# Substitutions in an antibody Fv directed at arginine–tRNA ligase

A histidine, able both to stack against rings and to form hydrogen bonds, lay in the middle of a largely helical site on the arginine–tRNA ligase of an Anaerolineales bacterium. An antibody Fv was varied against this target, whose sequence may represent a single domain of the enzyme. Every structure and binding outcome described here came from computation rather than experiment.

Target sequence: MQYGHARIASIFRKAQEEGAALEGGDVSLLTHPSEITLVREMLRLREIVAHAAENLAPHYLTYYAQDLATAFHAFYRDCRVVSEDAALTAARLKLVKAAQITLANTLRLMGMSAPERM

Starting design: VH: QVQLPESGPRLVKPSETLSLTCSVSGESISNSKYIWTWIRQHPGKGLEWIGNIYYNGITSYSPSLKTRLTISIDTSKNQFYLRLNSATAADTAVYYCARDQGFFSLLLPFGDEIDVWGQGTTVTVSS VL: DIVMTQSPLSLPVTPGEPASISCRSSQSLLGLEGDMELDWYLQKPGQSPQLLIYLASNRFSGVPDRFSGSGSGTYFTLKISRVEAEDVGVYYCMQSRFSPDTFGQGTKVEIK

Predicted structure:
């Protein structure tokens, strides 16, 4: 079973248990190539929605969800989200939260046009 | 059945570039379920993960090789590639391409499941 | 990098008897959902490695049920309940919790 939403919630719970700051992350600290790639993928959602609507092609959202999940997987493997660097941890938790929101929005849009096949 | 034959020069001179091709058959390299991986095995030693590439060109590299390493993919040829610049004798190894069973529905697979391996090709770096 | 340490490095066995191989990681391999990101591979003589066990305890498709994996945190075990002649080769553990993926040194299993 695979849910990024459940995994993301576990990351925030672990961070709170270790006393990490959950607010005020400085995203300018996110300089790793995998972090940058993930941010760029999240920014594509608006364009993808427009293309899917214009072309009556809801499967574009399915492809986008796969691309977004791929970028998150690479980031999660290459970067420690919770670490001894409190400033970087806060920044990475902010990135994780943004990715969670973007993926949730993508899945809701897929449910409106092609429910639950993914 | 999926097969992953490796090909490329088997003898490389020091300081030159080690270049290998993995030709994927029986499966599309564009399948987003999978991650395409290079692993090597040094003479008389164990296995070393080199890096991988996703269907969309995202890469992840071993830190010890990162400055010399390029992995690339060509979906039209159903191939992915290894380039390792500035070869030294320490790069002498059997090189495997491999398939990591990557994405399963919705979000992230946990861990790597390297479920298909090529037969391996020996590359010797020698003057 | 996570160091993976296998024991023993050489394991002579008699067919029909059990065998056990351990693998220790320098850091916990526990994922946030309780998953253990550790695999076992077998490289038979003259062959490429093949996947036996993933996520510490799941047998890969086609792997006989005489193979089992267990463990958590930093200590993992592969067991063969009744060794067969075809089980000879080098066994590797691999962690994939932290990049780069790293392998143990290998355990050579051979018939006495």

Binder residues are marked HC (heavy chain) or LC (light chain) and numbered sequentially along each chain, while unmarked residues belong to the target. The starting design served as the first lead.

## Methionine in place of HC Phe104 and proline in place of HC Leu107

These CDR-H3 substitutions produced predicted binding about equivalent to that of the current lead, which was retained. HC position 104 made no steady contact with either side chain. The proline largely gave up the packing of HC Leu107 against Leu103, but the pose shifted and HC Leu108 reached Gln100 and Leu103, perhaps compensating.

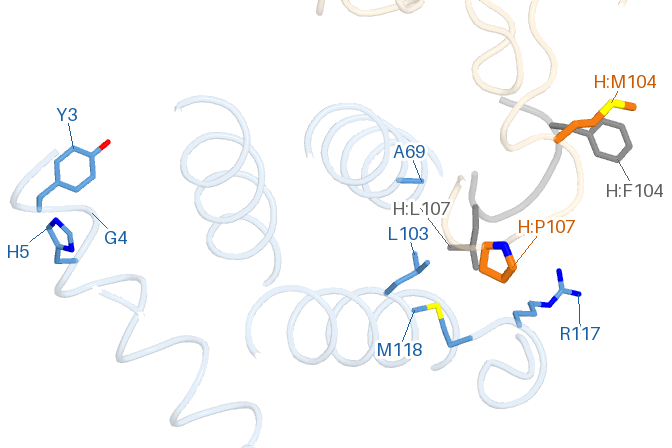
Proline in place of HC Leu107 and methionine in place of HC Phe104, with old side chains gray, new ones orange, and target residues including Gly4, Leu103 and Met118 blue. In every panel, a dashed line is a polar contact in that particular model; the discussion ignores those that don't recur across predictions.

## Phenylalanine in place of HC Tyr54

Under this CDR-H2 variant, the modelled interaction was strongly disfavoured. HC Tyr54 had rested against Thr70, His73 and Ala74 and hydrogen-bonded to His73, whereas the variant could not be placed reliably. Since phenylalanine lacks only the hydroxyl, the bond to the histidine probably helped anchor the loop.

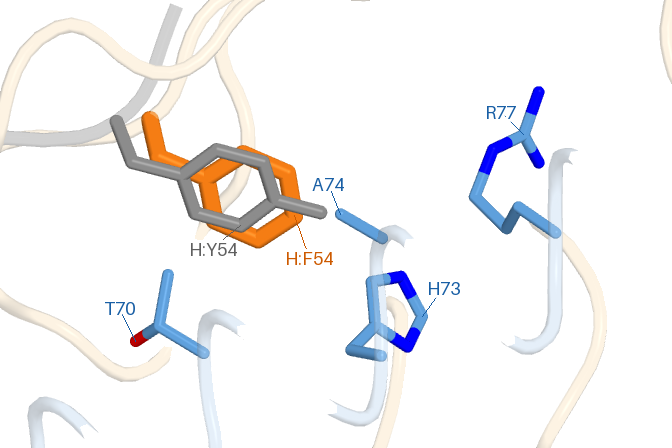
Phenylalanine in place of HC Tyr54, with Thr70, His73, Ala74 and Arg77.

## Asparagine in place of HC Ser60

With this CDR-H2 substitution, the binder was predicted to outbind the current lead. Serine had offered a hydrogen bond to Asp78. The longer amide kept that bond, added another to the Ala74 backbone, and packed against Ala74, Arg77 and Asp78, suggesting a closer fit to this polar patch.

Elsewhere, HC Asn52 bonded to Arg77, LC Glu33 bonded to Ser10 and LC Asp35 paired with Arg7, although LC Gln27 released Arg80. The asparagine was carried forward.

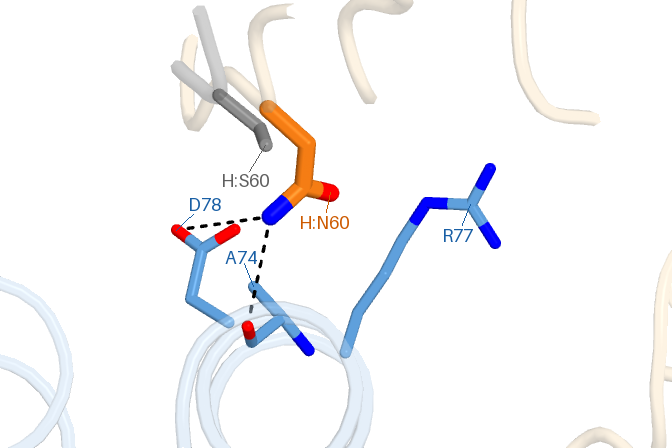
Asparagine in place of HC Ser60, with Ala74, Arg77 and Asp78.

## Isoleucine in place of LC Arg97 and threonine in place of LC Ser99

Edited at these CDR-L3 positions, the binder was expected to bind more strongly, and it became the current lead. LC Ser99 had leaned on Arg77, whereas threonine hydrogen-bonded to the Arg77 backbone through both main chain and side chain, and also to Asp78. LC Arg97 had only grazed Tyr76, and isoleucine found no steady partner. LC Gln27 regained Arg80 while the LC Asp35 salt bridge lapsed. The threonine's bonds offered a plausible explanation, but neither substitution was tested alone.

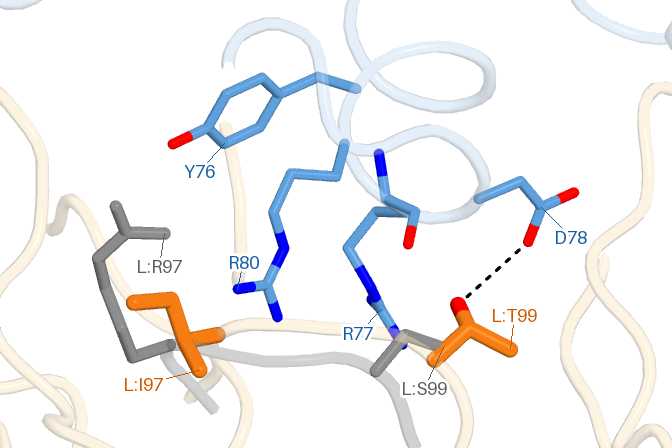
Threonine in place of LC Ser99 and isoleucine in place of LC Arg97, with Tyr76, Arg77, Asp78 and Arg80.

## Glycine in place of HC Tyr55, serine in place of HC Thr59 and glutamine in place of HC Phe104

With the current lead as the baseline, this combination sharply lowered predicted affinity, and no dependable pose emerged. HC Tyr55 had hydrogen-bonded to Asp67 and the backbones of Gln66 and Asp67 while covering Thr70. Because the other two positions had scarcely engaged the target, removal of the tyrosine was the likeliest cause.

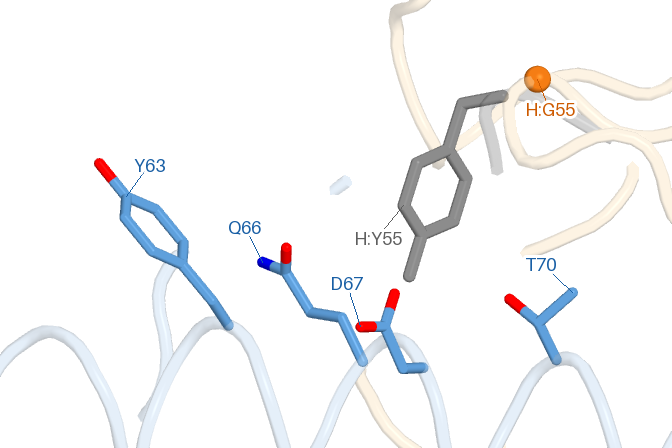
Glycine in place of HC Tyr55, with Tyr63, Gln66, Asp67 and Thr70.

## Serine in place of HC Asp112, phenylalanine in place of LC Glu33 and glutamine in place of LC Phe98

As for this design, it ended up binding better in the model, and all three substitutions were kept. In CDR-L1, LC Glu33 had hydrogen-bonded to Ser10. The phenylalanine instead lay against Arg7, Ile11 and Tyr76, with its backbone bonded to Arg7. An aromatic ring plausibly suited this surface of aliphatic, aromatic and flat guanidinium groups.

The gain came despite the loss of the salt bridge from HC Asp112 to Arg77 and most of the packing of LC Phe98 against Arg80. In the shifted pose, HC Asn56 bonded to Asp67, the LC Ser28 backbone bonded to Arg80, and LC Leu32 met Val81. No single substitution could be credited.

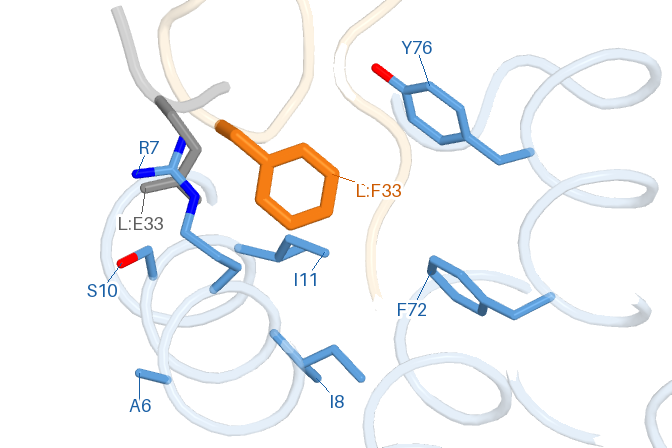
Phenylalanine in place of LC Glu33, with Arg7, Ser10, Ile11 and Tyr76.

## Aspartate in place of HC Tyr55, tyrosine in place of HC Leu107 and asparagine in place of LC Gly31

Compared with the current lead, these substitutions produced looser predicted binding. The aspartate kept none of the contacts of HC Tyr55, perhaps being too short and sharing the charge of Asp67. The pose moved, and HC Tyr54 lost its bond to His73. HC Tyr107 left Gly4 to lie against Leu103, Ala104 and the target's own Leu107, while LC position 31 remained marginal.

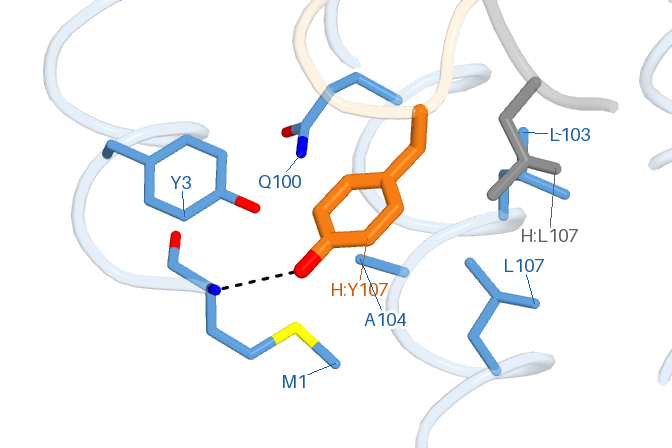
Tyrosine in place of HC Leu107, with target Leu103, Ala104 and Leu107, and the old binder superposed on the new pose.

## Methionine in place of HC Tyr55, arginine in place of HC Ser105 and phenylalanine in place of HC Leu108

Under this variant, the computed interaction was heavily disfavoured. Methionine, with neither ring nor hydroxyl, did not reproduce the tyrosine's hold on Gln66, Asp67 and Thr70. HC Leu108 had nestled among Gly4, Arg7 and Ile8, but phenylalanine, possibly too bulky there, only brushed Leu103. Either loss could have mattered, whereas HC position 105 had no steady contact before or after.

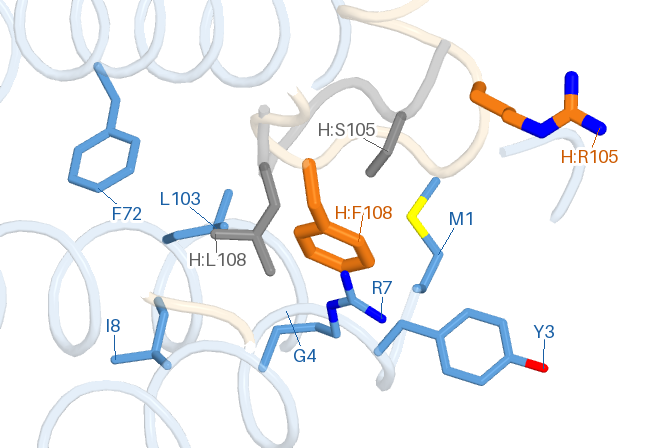
Phenylalanine in place of HC Leu108 and arginine in place of HC Ser105, with Gly4, Arg7, Ile8 and Leu103.

## Isoleucine in place of HC Leu107 and methionine in place of LC Glu37

With this pair, the binder was predicted to underperform the current lead. Isoleucine lost the leucine's packing against Gly4 and Leu103 and merely skimmed Gln2 and Tyr3. In CDR-L1, methionine gave up the glutamate's hydrogen bond to Tyr76, consistent with sulfur being a poorer acceptor than carboxylate. A restored salt bridge from LC Asp35 to Arg7 apparently did not offset these losses.

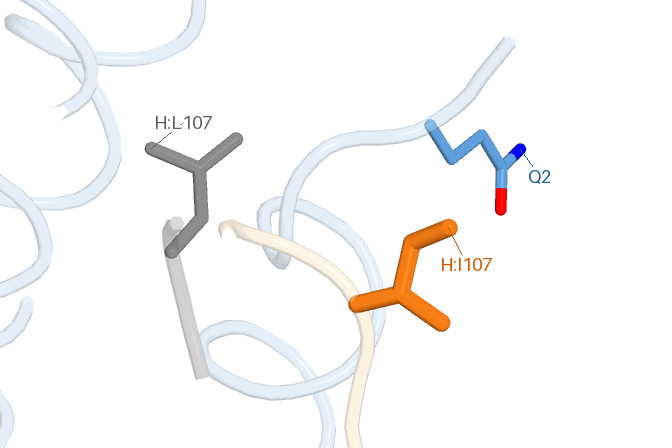
Isoleucine in place of HC Leu107, with Gln2, and the old binder superposed on the new pose.

## Serine in place of HC Pro109, glutamate in place of LC Leu30 and glycine in place of LC Ser96

So edited, the binder was expected to bind less strongly. In CDR-H3, HC Pro109 had sat against Phe72, His73 and Tyr76, an aromatic cluster chemically suited to a proline ring, whereas serine hardly reached even Arg7. LC Glu30 lost most of the leucine's contact with Lys14 despite its complementary charge. The LC Gly96 backbone gained a bond to Arg77, but the shifted pose lacked those from HC Asn52 to Arg77 and LC Ser28 to Arg80.

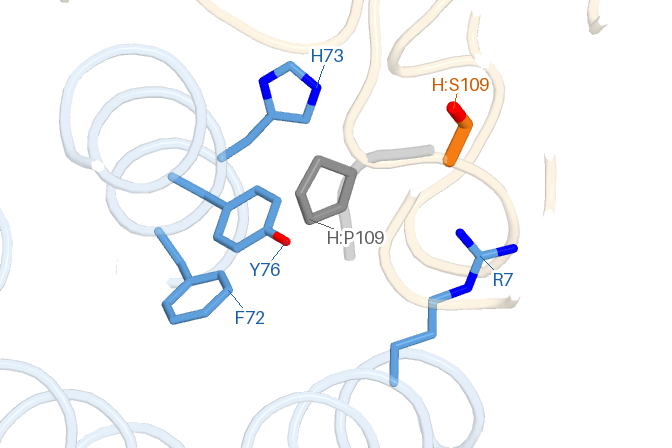
Serine in place of HC Pro109, with Arg7, Phe72, His73 and Tyr76.

## Aspartate in place of HC Ser32 and tyrosine in place of HC Leu107

These substitutions kept predicted affinity near that of the current lead and were not adopted. In CDR-H1, aspartate lay against Gln66 as serine had. HC Tyr107 again exchanged Gly4 for target Ala104 and Leu107 in a shifted pose, retaining Leu103. Its apparent tolerance here suggested that the earlier decline with this tyrosine arose from an accompanying substitution, most probably aspartate in place of HC Tyr55.

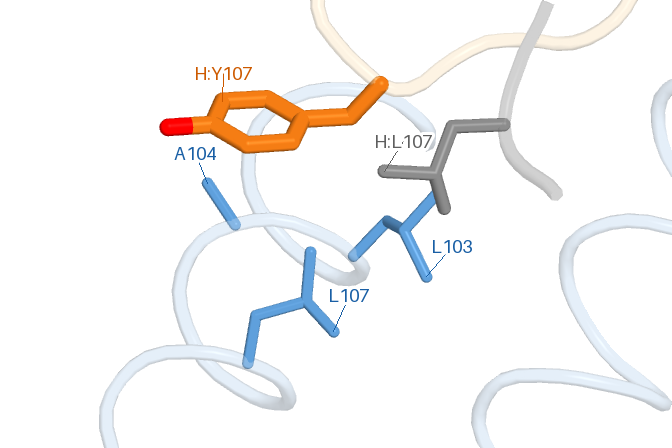
Tyrosine in place of HC Leu107, beside target Leu103, Ala104 and Leu107, with the old binder overlaid on the new pose.

## Histidine in place of HC Tyr54, phenylalanine in place of HC Tyr55 and leucine in place of LC Ile97

As for this combination, the binder ended up binding far worse in the model and had no trustworthy pose. Both CDR-H2 positions stayed aromatic but lost their hydroxyls, suggesting that rings alone could not replace the tyrosines' bonds to His73, Gln66 and Asp67. LC Ile97 rested against Arg80 in the current lead, so its replacement may also have contributed.

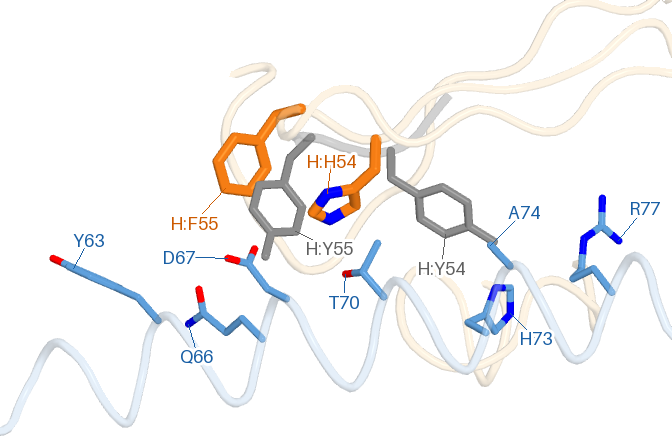
Phenylalanine in place of HC Tyr55 and histidine in place of HC Tyr54, overlaid on the earlier pose, with Gln66, Asp67, Thr70 and His73.

## Tyrosine in place of HC Pro109, aspartate in place of LC Ile97 and glutamate in place of LC Asp101

Relative to the current lead, this set produced much looser predicted binding. Tyrosine made only glancing contact with Arg7 and His73, perhaps because it could not fit the proline's niche, although HC Phe110 moved onto His73 and Tyr76. LC Asp97 lost the isoleucine's packing against Arg80 without forming a salt bridge to it. LC Glu101 preserved the bridge to Arg77 and seemed the least likely cause.

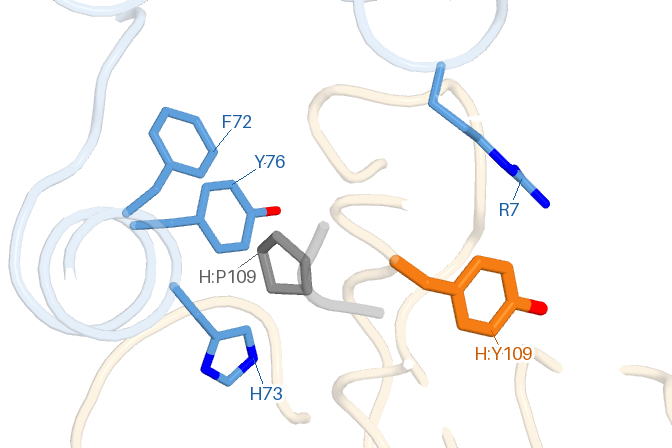
Tyrosine in place of HC Pro109, with Arg7, Phe72, His73 and Tyr76.

## Glutamate in place of HC Asn60, proline in place of HC Leu107 and phenylalanine in place of LC Gln98

Under this variant, the modelled interaction was greatly disfavoured. Glutamate formed a salt bridge with Arg77, but lost the bond to the Ala74 backbone and brought negative charge beside Asp78. HC Asn52, HC Asn56 and LC Ser28 also lost hydrogen bonds. The proline made no lasting contact, while phenylalanine returned to Arg80. Both had been accommodated in earlier designs, which pointed to repulsion at HC position 60 without proving it.

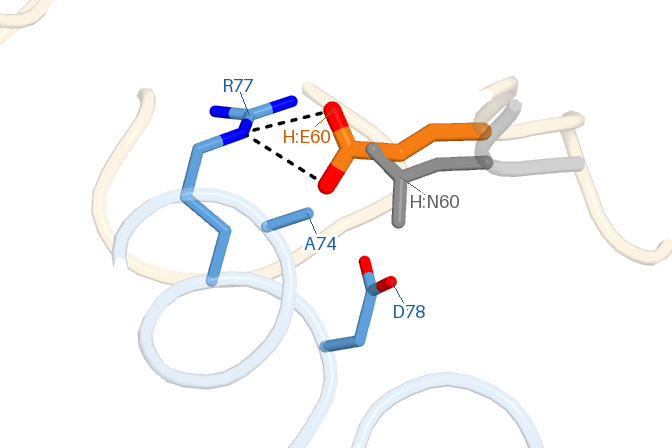
Glutamate in place of HC Asn60, with Ala74, Arg77 and Asp78.

## Serine in place of HC Tyr55, arginine in place of HC Asn56 and serine in place of LC Glu37

Against the current lead, these substitutions steeply lowered computed affinity. Arginine turned the asparagine's hydrogen bond with Asp67 into a salt bridge, but neither serine held the target, presumably for lack of reach. The charge pair and new bonds from HC Ser32 to Gln66 and HC Ser112 to Arg77 apparently could not repay the loss of the HC Tyr55 network and the bonds from LC Glu37 to Tyr76 and HC Asn52 to Arg77.

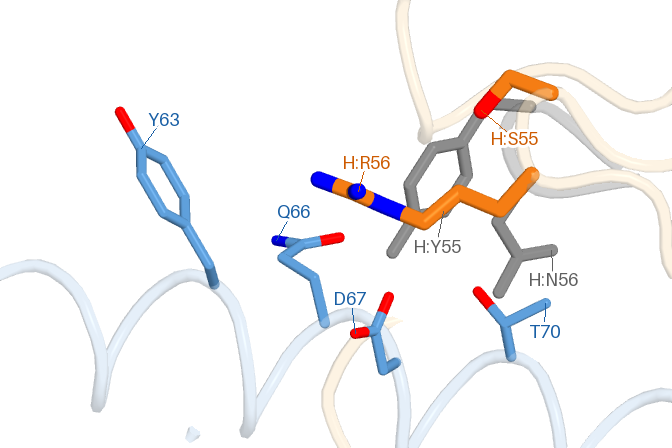
Serine in place of HC Tyr55 and arginine in place of HC Asn56, with Tyr63, Gln66, Asp67 and Thr70.

## The resulting design and the preferences of the site

The best design overall combined HC Asn60 and HC Ser112 with LC Phe33, LC Ile97, LC Gln98 and LC Thr99. It was predicted to bind far better than the starting Fv, through a confidently modelled interface.

Final design: VH: QVQLPESGPRLVKPSETLSLTCSVSGESISNSKYIWTWIRQHPGKGLEWIGNIYYNGITNYSPSLKTRLTISIDTSKNQFYLRLNSATAADTAVYYCARDQGFFSLLLPFGSEIDVWGQGTTVTVSS VL: DIVMTQSPLSLPVTPGEPASISCRSSQSLLGLFGDMELDWYLQKPGQSPQLLIYLASNRFSGVPDRFSGSGSGTYFTLKISRVEAEDVGVYYCMQSIQTPDTFGQGTKVEIK

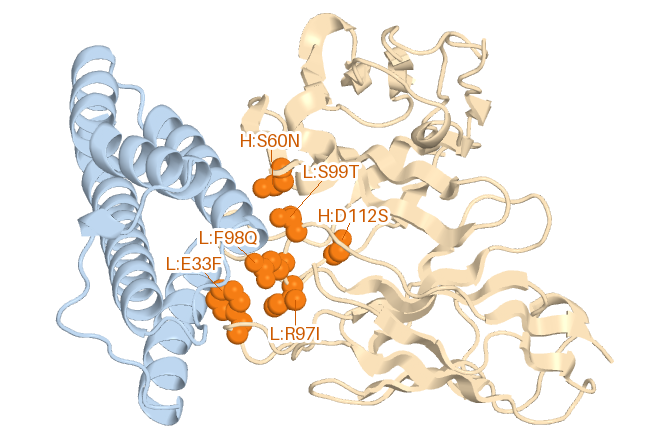
The final complex, with the target pale blue, the binder pale orange and side chains that differ from the start as orange spheres.

Above all, the predictions favoured tyrosines at HC positions 54 and 55, combining packing with hydrogen bonds along the helix from Gln66 to Ala74. Every design that replaced either fared worse, although only HC Tyr54 was tested alone. Around Arg77 and Asp78, they favoured neutral hydrogen-bonding groups, namely HC Asn60 and probably LC Thr99, with an acid at LC position 101 pairing with the arginine.

On the less direct evidence of combined substitutions, they favoured an aromatic ring at LC position 33, proline at HC position 109 against the aromatic cluster, leucine at HC position 108, and glutamate at LC position 37 to reach Tyr76. HC position 107 appeared more permissive. The changes to avoid, by these predictions, were removing the CDR-H2 tyrosine hydroxyls, placing negative charge beside Asp78, and putting large aromatics where HC Leu108 and HC Pro109 already fitted.